Substitutions in a nanobody directed at an Ada metal-binding domain protein

The starting design is a 118-residue nanobody that rests its three CDR loops against a mostly helical surface of a bacterial Ada DNA repair metal-binding domain-containing protein. All structures and binding outcomes described here are predicted rather than measured.

Target sequence: MPIRHIAYEDAEIRSKIRTAEICFAGNRKLKIYGKLSCRSGKRMLRQNRVFFASEKQALLCEYRPCGHCMRAEFVKWKNTEIQQM

Starting design: QVQLVESGGGLVQPGGSLRLSCAASGFTFEYFKMNWYRQVPGQGLEWVTSIGLAGTLKYADSVKGRFTVSRDNPKSTVSLQMNSLKPEDTGVYYCMALSHINGPTTHWGQGTQVTVSS

Predicted starting complex, target first:
Amino acid sequence: MPIRHIAYEDAEIRSKIRTAEICFAGNRKLKIYGKLSCRSGKRMLRQNRVFFASEKQALLCEYRPCGHCMRAEFVKWKNTEIQQM
Amino acid sequence: QVQLVESGGGLVQPGGSLRLSCAASGFTFEYFKMNWYRQVPGQGLEWVTSIGLAGTLKYADSVKGRFTVSRDNPKSTVSLQMNSLKPEDTGVYYCMALSHINGPTTHWGQGTQVTVSS
Repeated sequence: MPIRHIAYEDAEIRSKIRTAEICFAGNRKLKIYGKLSCRSGKRMLRQNRVFFASEKQALLCEYRPCGHCMRAEFVKWKNTEIQQM
Repeated sequence: QVQLVESGGGLVQPGGSLRLSCAASGFTFEYFKMNWYRQVPGQGLEWVTSIGLAGTLKYADSVKGRFTVSRDNPKSTVSLQMNSLKPEDTGVYYCMALSHINGPTTHWGQGTQVTVSS
């Protein structure tokens, strides 16, 4: 399960980032994941923020790459996803 | 060798039911979102339903309430229960597997014919 930001103190999150326990962040409402350095990701509300150890973990939770900080990955993701209504 | 094999198609009267099955082999099934598409005569491929890696279900508006998709990861199968079938549901139904883990990958089955006719 992804780590929810609201379940931890900021110092604990910073420690997990330093030890590479956390490598990606995500928005649980939008189901978008991105790099920890993402400017758009840093603006999201704490209640929506989750963390992942890996890209694989995020994808297994059905998150998609961020169209800003992971544009190349997002383009590949979009081109593979064919959702017609 | 990657395979997706659909089964369970056939001829059924309007209002009837069919259950399609798709057996997968040759890849890590649980890493894939599973999809059903159909080829309706004269209308290209149409997306029908998806079931995600975490069980998220999505349906085309034309089948909501009538079709139910499910997956069995231990058996590497995805199923499509089709109820209240209409002549408009006639087509070739394809199973499709899609994953973004370790790069984008898609696999297609060969299809199974569903015919809804009096």

Residues are numbered sequentially along each chain, not by an antibody scheme. In CDR1, Tyr31 meets target Lys56 and Leu60, and Lys33 forms a salt bridge with target Glu81. In CDR2, Leu53 lies against target Leu60, while residues 54 to 56 hydrogen-bond to Glu62 in a target loop. CDR3 covers target Leu59, Leu60, Trp77, Thr80 and Glu81. Each variant is made from, and compared with, the best design so far.

For the p.His100Trp variant, the predicted strength of binding shrinks. In CDR3, histidine lies against target Leu59, Trp77, Thr80 and Glu81 and hydrogen-bonds to Trp77 and Glu81. Tryptophan loses those bonds and the Leu59 contact, suggesting that its double ring fits poorly. His100 stays.

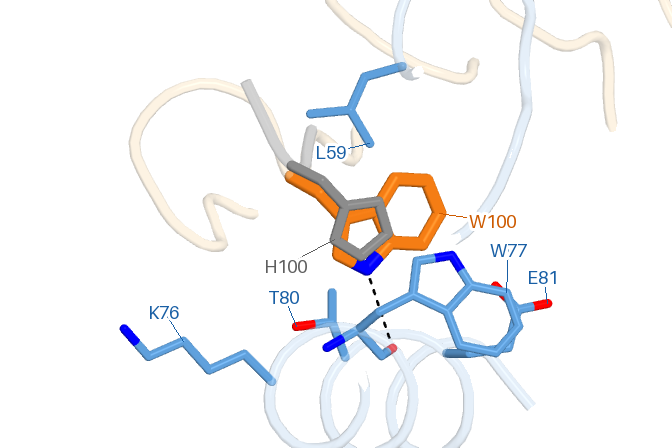
p.His100Trp (old side chain gray, new orange) with target Leu59, Lys76, Trp77, Thr80 and Glu81 (blue). Throughout, dashed lines are the polar contacts of just the one model drawn; some don't hold up in repeat predictions, and the text doesn't count them.

In terms of binding the target, p.Thr56His is predicted to make the binder inferior to the best design so far. Threonine bonds to target Glu62 through both backbone and side chain, whereas histidine only grazes it. Binder Leu53 now reaches Glu62, but Ala54 loses its packing there and Gly55 its backbone bond, so the CDR2 loop seems unsettled. Thr56 is retained.

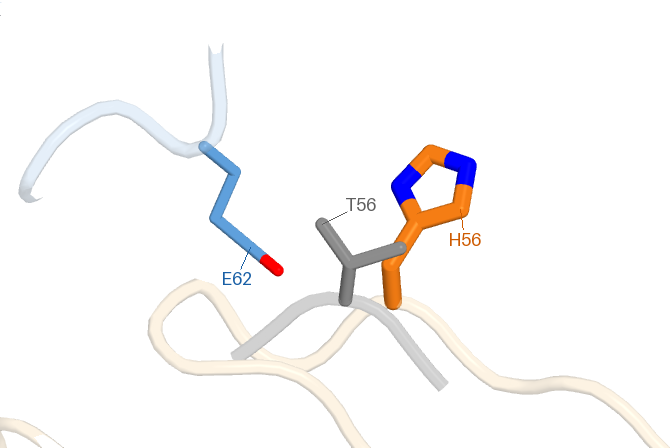
p.Thr56His beside target Glu62.

When p.His100Ser is introduced, computed affinity for the target falls sharply. The variant cannot be placed reliably, so its contacts are unknown. Serine is probably too short to span target Leu59, Trp77, Thr80 and Glu81 as the ring does, and it is not adopted.

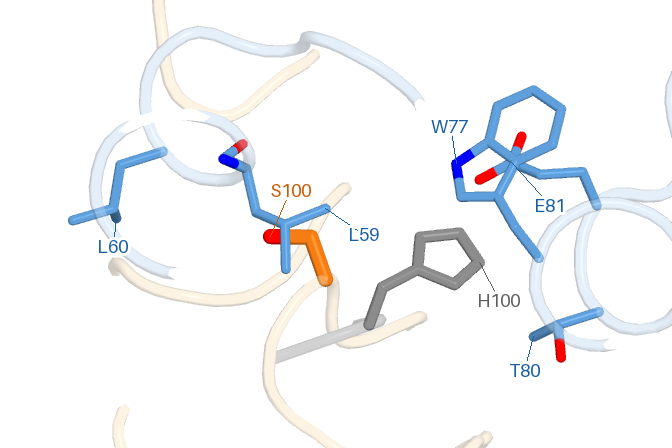
p.His100Ser, laid onto the earlier design's pose, with target Leu59, Leu60, Trp77, Thr80 and Glu81.

For the p.Leu98Val variant, the modelled strength of binding persists. The shorter CDR3 side chain still touches target Thr80 but no longer Glu81, while binder Leu45 and Trp108 pick up target Met85. A compact hydrophobic residue appears sufficient, but without a gain Leu98 stays.

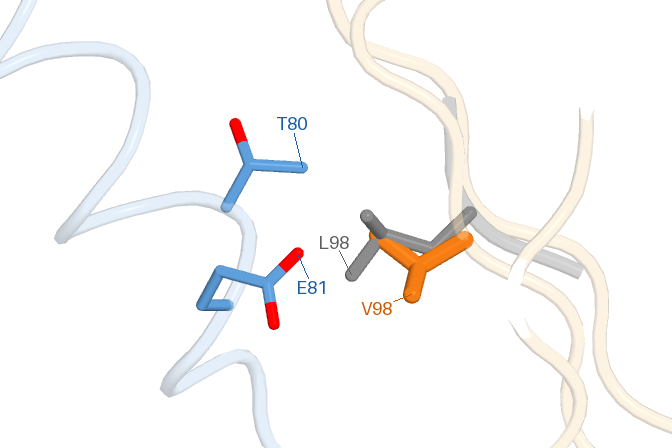
p.Leu98Val with target Thr80 and Glu81.

With p.Leu98Arg, the binder is predicted to be far inferior to the best design so far. No dependable arrangement of the complex emerges. Although arginine could in principle pair with target Glu81, its long, charged side chain may not fit where leucine sits against Thr80. It is discarded.

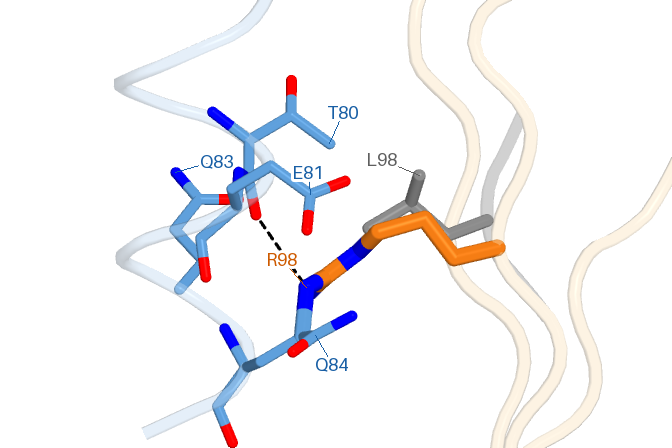
p.Leu98Arg with target Thr80, Glu81, Gln83 and Gln84.

When p.Gly52Ala enters the binder, expected affinity falls. This CDR2 glycine only brushes target Glu62, yet adding a methyl group leaves the binding orientation uncertain. The loop may need the close approach or backbone freedom that glycine allows, and Gly52 is kept.

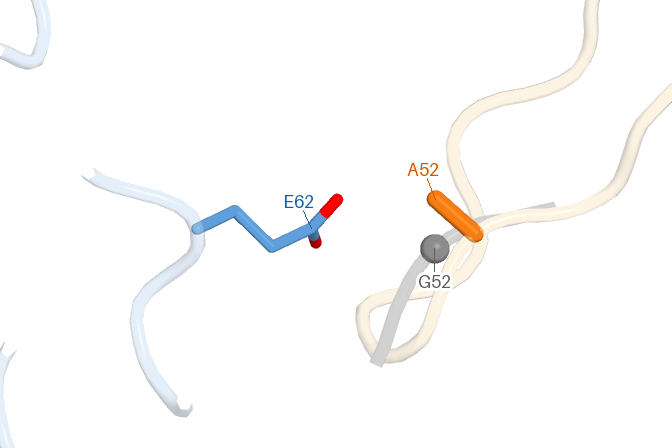
p.Gly52Ala near target Glu62.

For the p.Leu53Pro variant, the predicted strength of binding grows. Proline keeps leucine's contact with target Leu60 and adds one with Glu62, while framework Trp47 comes to rest against target Gln84. The ring restricts the backbone and may hold CDR2 in a shape suited to Glu62. This variant becomes the best design so far.

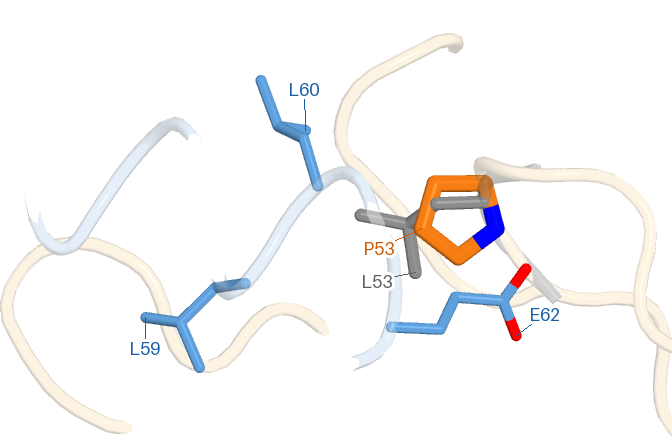
p.Leu53Pro with target Leu59, Leu60 and Glu62.

In modelled binding, p.Lys33Asp leaves the binder far behind the proline-bearing design. The salt bridge from CDR1 to target Glu81 gives way to two negative charges close together. Lost attraction and added repulsion plausibly both contribute, and Lys33 remains.

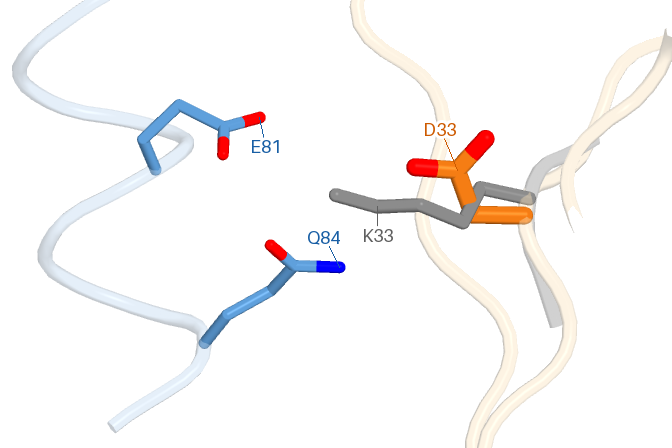
p.Lys33Asp with target Glu81 and Gln84.

When p.Tyr31Glu is introduced, computed affinity holds. Tyrosine hydrogen-bonds to target Lys56 and lies against both it and Leu60. Glutamate forms a salt bridge with that lysine and still touches Leu60, apparently an even exchange. Tyr31 is carried forward.

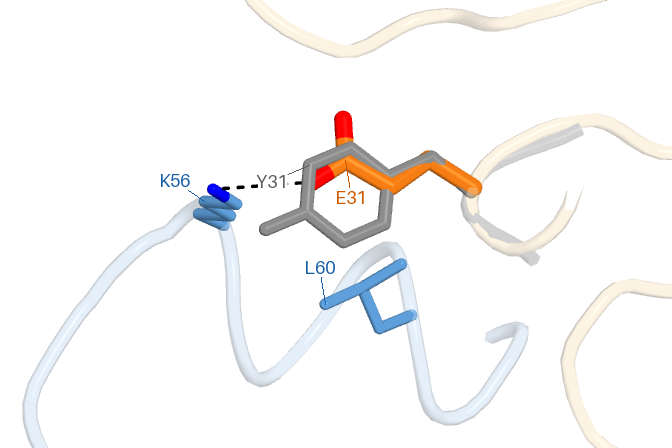
p.Tyr31Glu with target Lys56 and Leu60.

For the p.Ala54Tyr variant, the expected strength of binding shrinks. In the best design so far, alanine nestles against target Cys61 and Glu62 and bonds to Glu62 through its backbone. Tyrosine lies against Leu60 and Cys61 instead; the backbone bonds from binder residues 54 to 56 disappear, as does the contact of Trp47 with target Gln84. The bulky ring probably displaces the loop, and Ala54 stays.

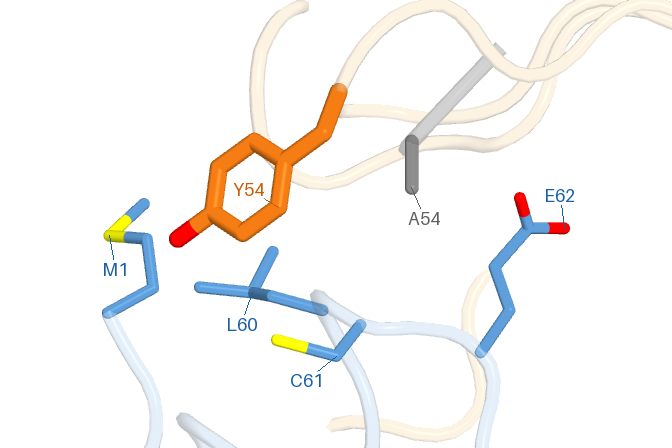
p.Ala54Tyr with target Met1, Leu60, Cys61 and Glu62.

With p.Ile101Trp, predicted binding is much inferior to that of the best design so far. This CDR3 isoleucine sits against target Lys56, Leu59 and Leu60, and tryptophan gives up Leu60. Binder Tyr31 also loses its hydrogen bond to target Lys56, and Trp47 its contact with target Gln84, suggesting that the larger side chain shifts the wider interface. Ile101 is retained.

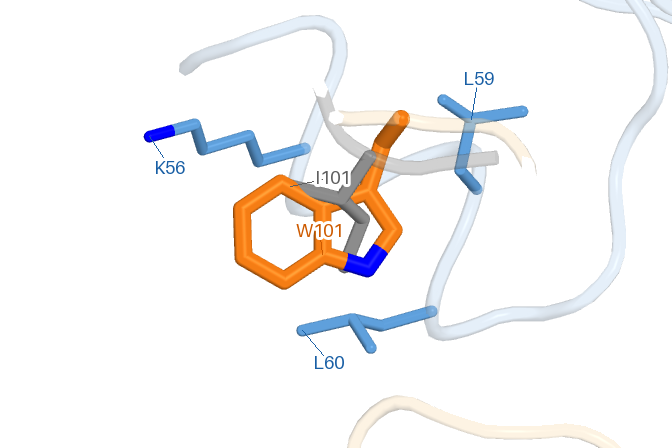
p.Ile101Trp with target Lys56, Leu59 and Leu60.

When p.Gly52Val is put into the binder, modelled affinity falls steeply. As with alanine, no trustworthy placement is found. The result fits the idea that the loop tolerates no side chain at this position near target Glu62, and glycine again stays.

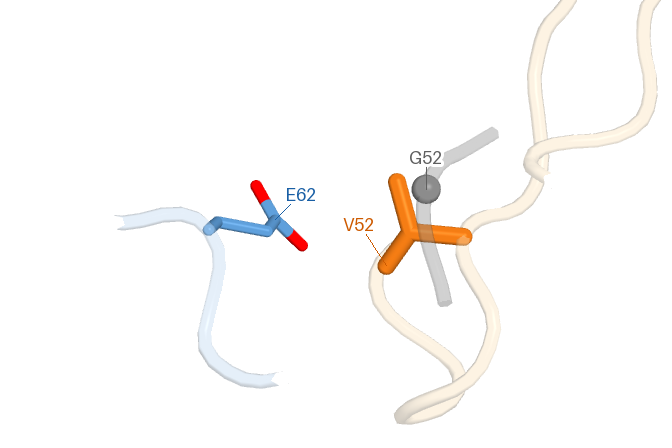
p.Gly52Val near target Glu62.

For the p.Leu98Tyr variant, the computed strength of binding shrinks greatly. Tyrosine keeps leucine's contact with target Thr80 and adds a hydrogen bond to it. However, binder His100 loses its contact with Thr80 and its bond to target Glu81, and Pro53 leaves target Leu60. The new bond seems to come at the expense of other positions, so tyrosine is dropped.

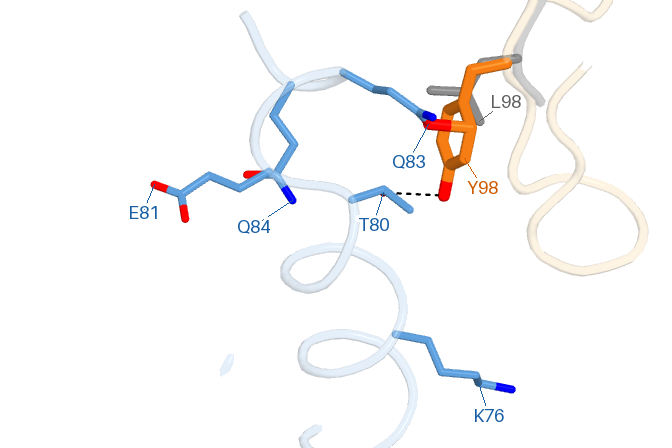
p.Leu98Tyr with target Lys76, Thr80, Glu81, Gln83 and Gln84.

In terms of predicted binding, p.Ala54Arg makes the binder inferior to the best design so far. Arginine touches target Cys61 but forms no salt bridge with Glu62, and it forfeits alanine's packing and backbone bond there. A new hydrogen bond from binder Ser50 to target Gln84 evidently does not compensate. As with tyrosine, size is the likely problem, and Ala54 remains.

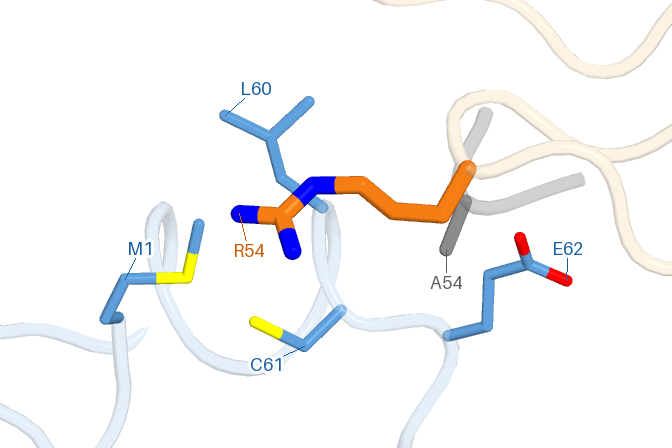
p.Ala54Arg with target Met1, Leu60, Cys61 and Glu62.

When p.Leu98Pro is introduced, expected affinity falls markedly. The complex is too uncertain for contacts to be read. Proline lacks a backbone amide hydrogen and may distort the base of CDR3, where leucine meets target Thr80. It is not kept.

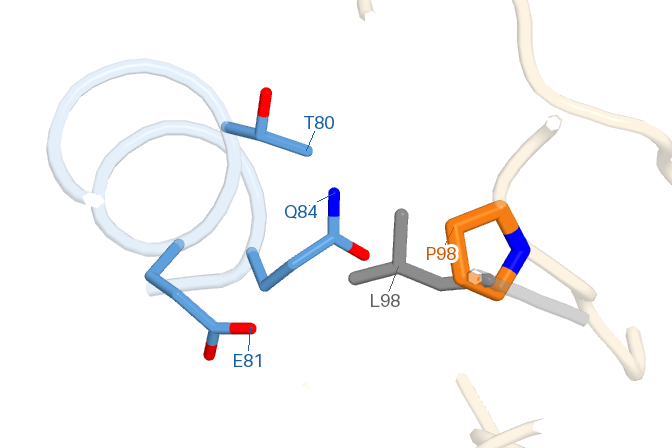
p.Leu98Pro, laid onto the earlier design's pose, with target Thr80, Glu81 and Gln84.

For the p.Leu98Asp variant, the predicted strength of binding declines. Aspartate still touches target Thr80 but brings a negative charge close to Glu81. Binder His100 loses its hold on that glutamate, and Pro104 moves from target Thr80 to Lys76. Repulsion is a plausible cause, and Leu98 stays.

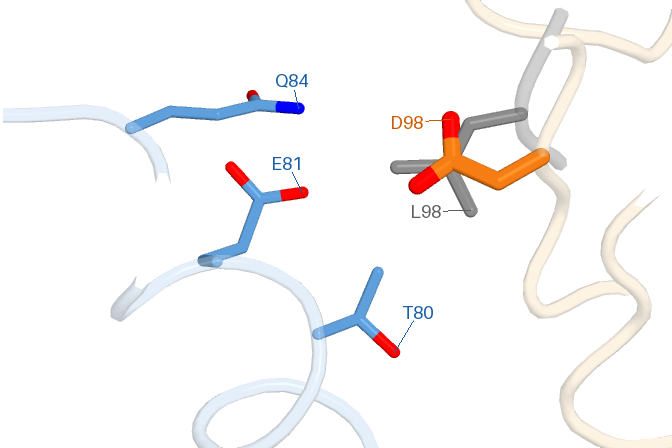
p.Leu98Asp with target Thr80, Glu81 and Gln84.

In modelled binding, p.Thr56Lys puts the binder on par with the best design so far. Lysine keeps the backbone hydrogen bond to target Glu62 but loses threonine's side-chain bond, and no salt bridge appears. Together with the histidine result, this suggests that the backbone bonds matter more here. Thr56 is carried forward.

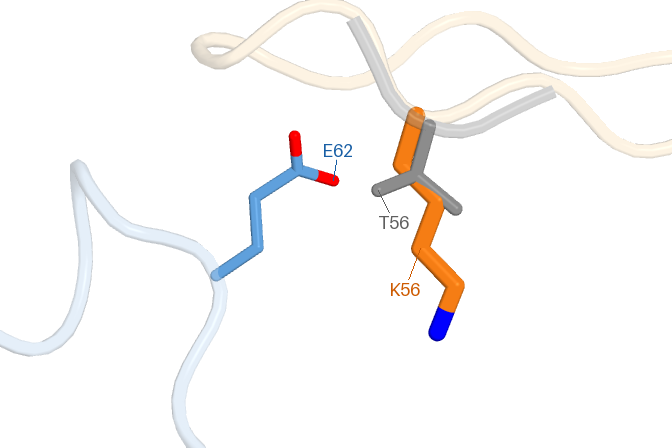
p.Thr56Lys beside target Glu62.

When p.His100Tyr enters the binder, computed affinity rises. Like histidine, tyrosine lies against target Leu59, Trp77, Thr80 and Glu81 and hydrogen-bonds to Glu81, while binder Pro104 gains a contact with target Lys76. Such similar contacts do not fully explain the gain, although a somewhat larger single ring may fill the site better. The substitution is adopted.

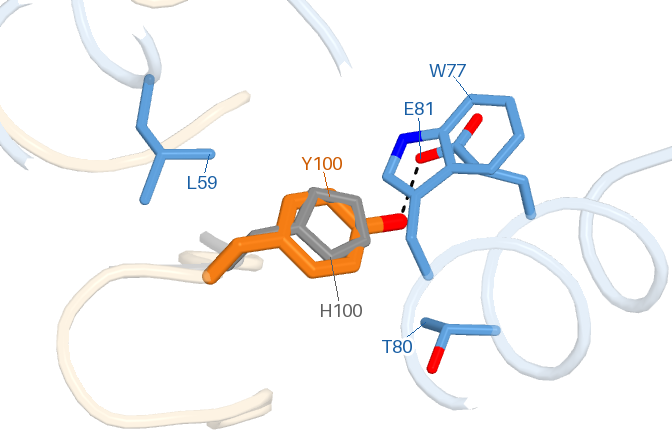
p.His100Tyr with target Leu59, Trp77, Thr80 and Glu81.

The best design overall is p.Leu53Pro + p.His100Tyr. It is predicted to bind far better than the starting design, with moderate confidence in the modelled interface. In it, binder Lys33, Asn35, Tyr37 and Trp47 also surround target Gln84.

Final design: QVQLVESGGGLVQPGGSLRLSCAASGFTFEYFKMNWYRQVPGQGLEWVTSIGPAGTLKYADSVKGRFTVSRDNPKSTVSLQMNSLKPEDTGVYYCMALSYINGPTTHWGQGTQVTVSS

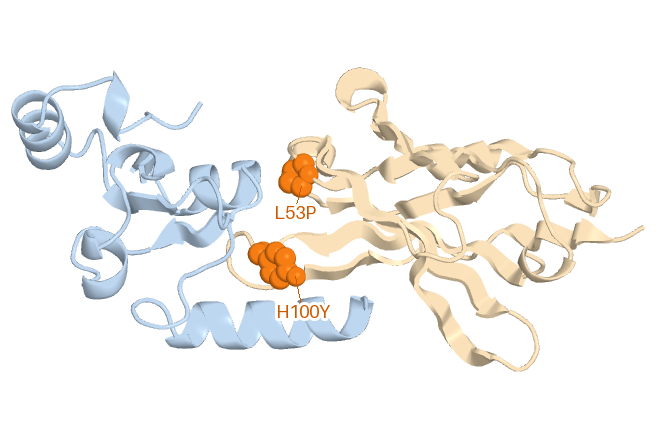
The whole final complex, with the target pale blue, the binder pale orange and the side chains at p.Leu53Pro and p.His100Tyr as orange spheres.

Along the target's helices, the predictions favor a single aromatic ring with a polar group at binder position 100, spanning target Leu59, Trp77, Thr80 and Glu81; tyrosine does best, while serine and tryptophan fall short. They favor a positive charge at 33 opposite target Glu81, a modest aliphatic residue such as leucine or valine at 98 against target Thr80, and isoleucine over tryptophan at 101 against target Leu59 and Leu60. Position 31 accepts tyrosine or glutamate as a partner for target Lys56.

Around target Glu62, the predictions favor a compact CDR2 that preserves its backbone hydrogen bonds, with glycine at 52, proline at 53, alanine at 54, and threonine or lysine rather than histidine at 56. They weigh against acidic residues near target Glu81, added side chains at 52, bulk at 54, 98 or 101, and proline at 98.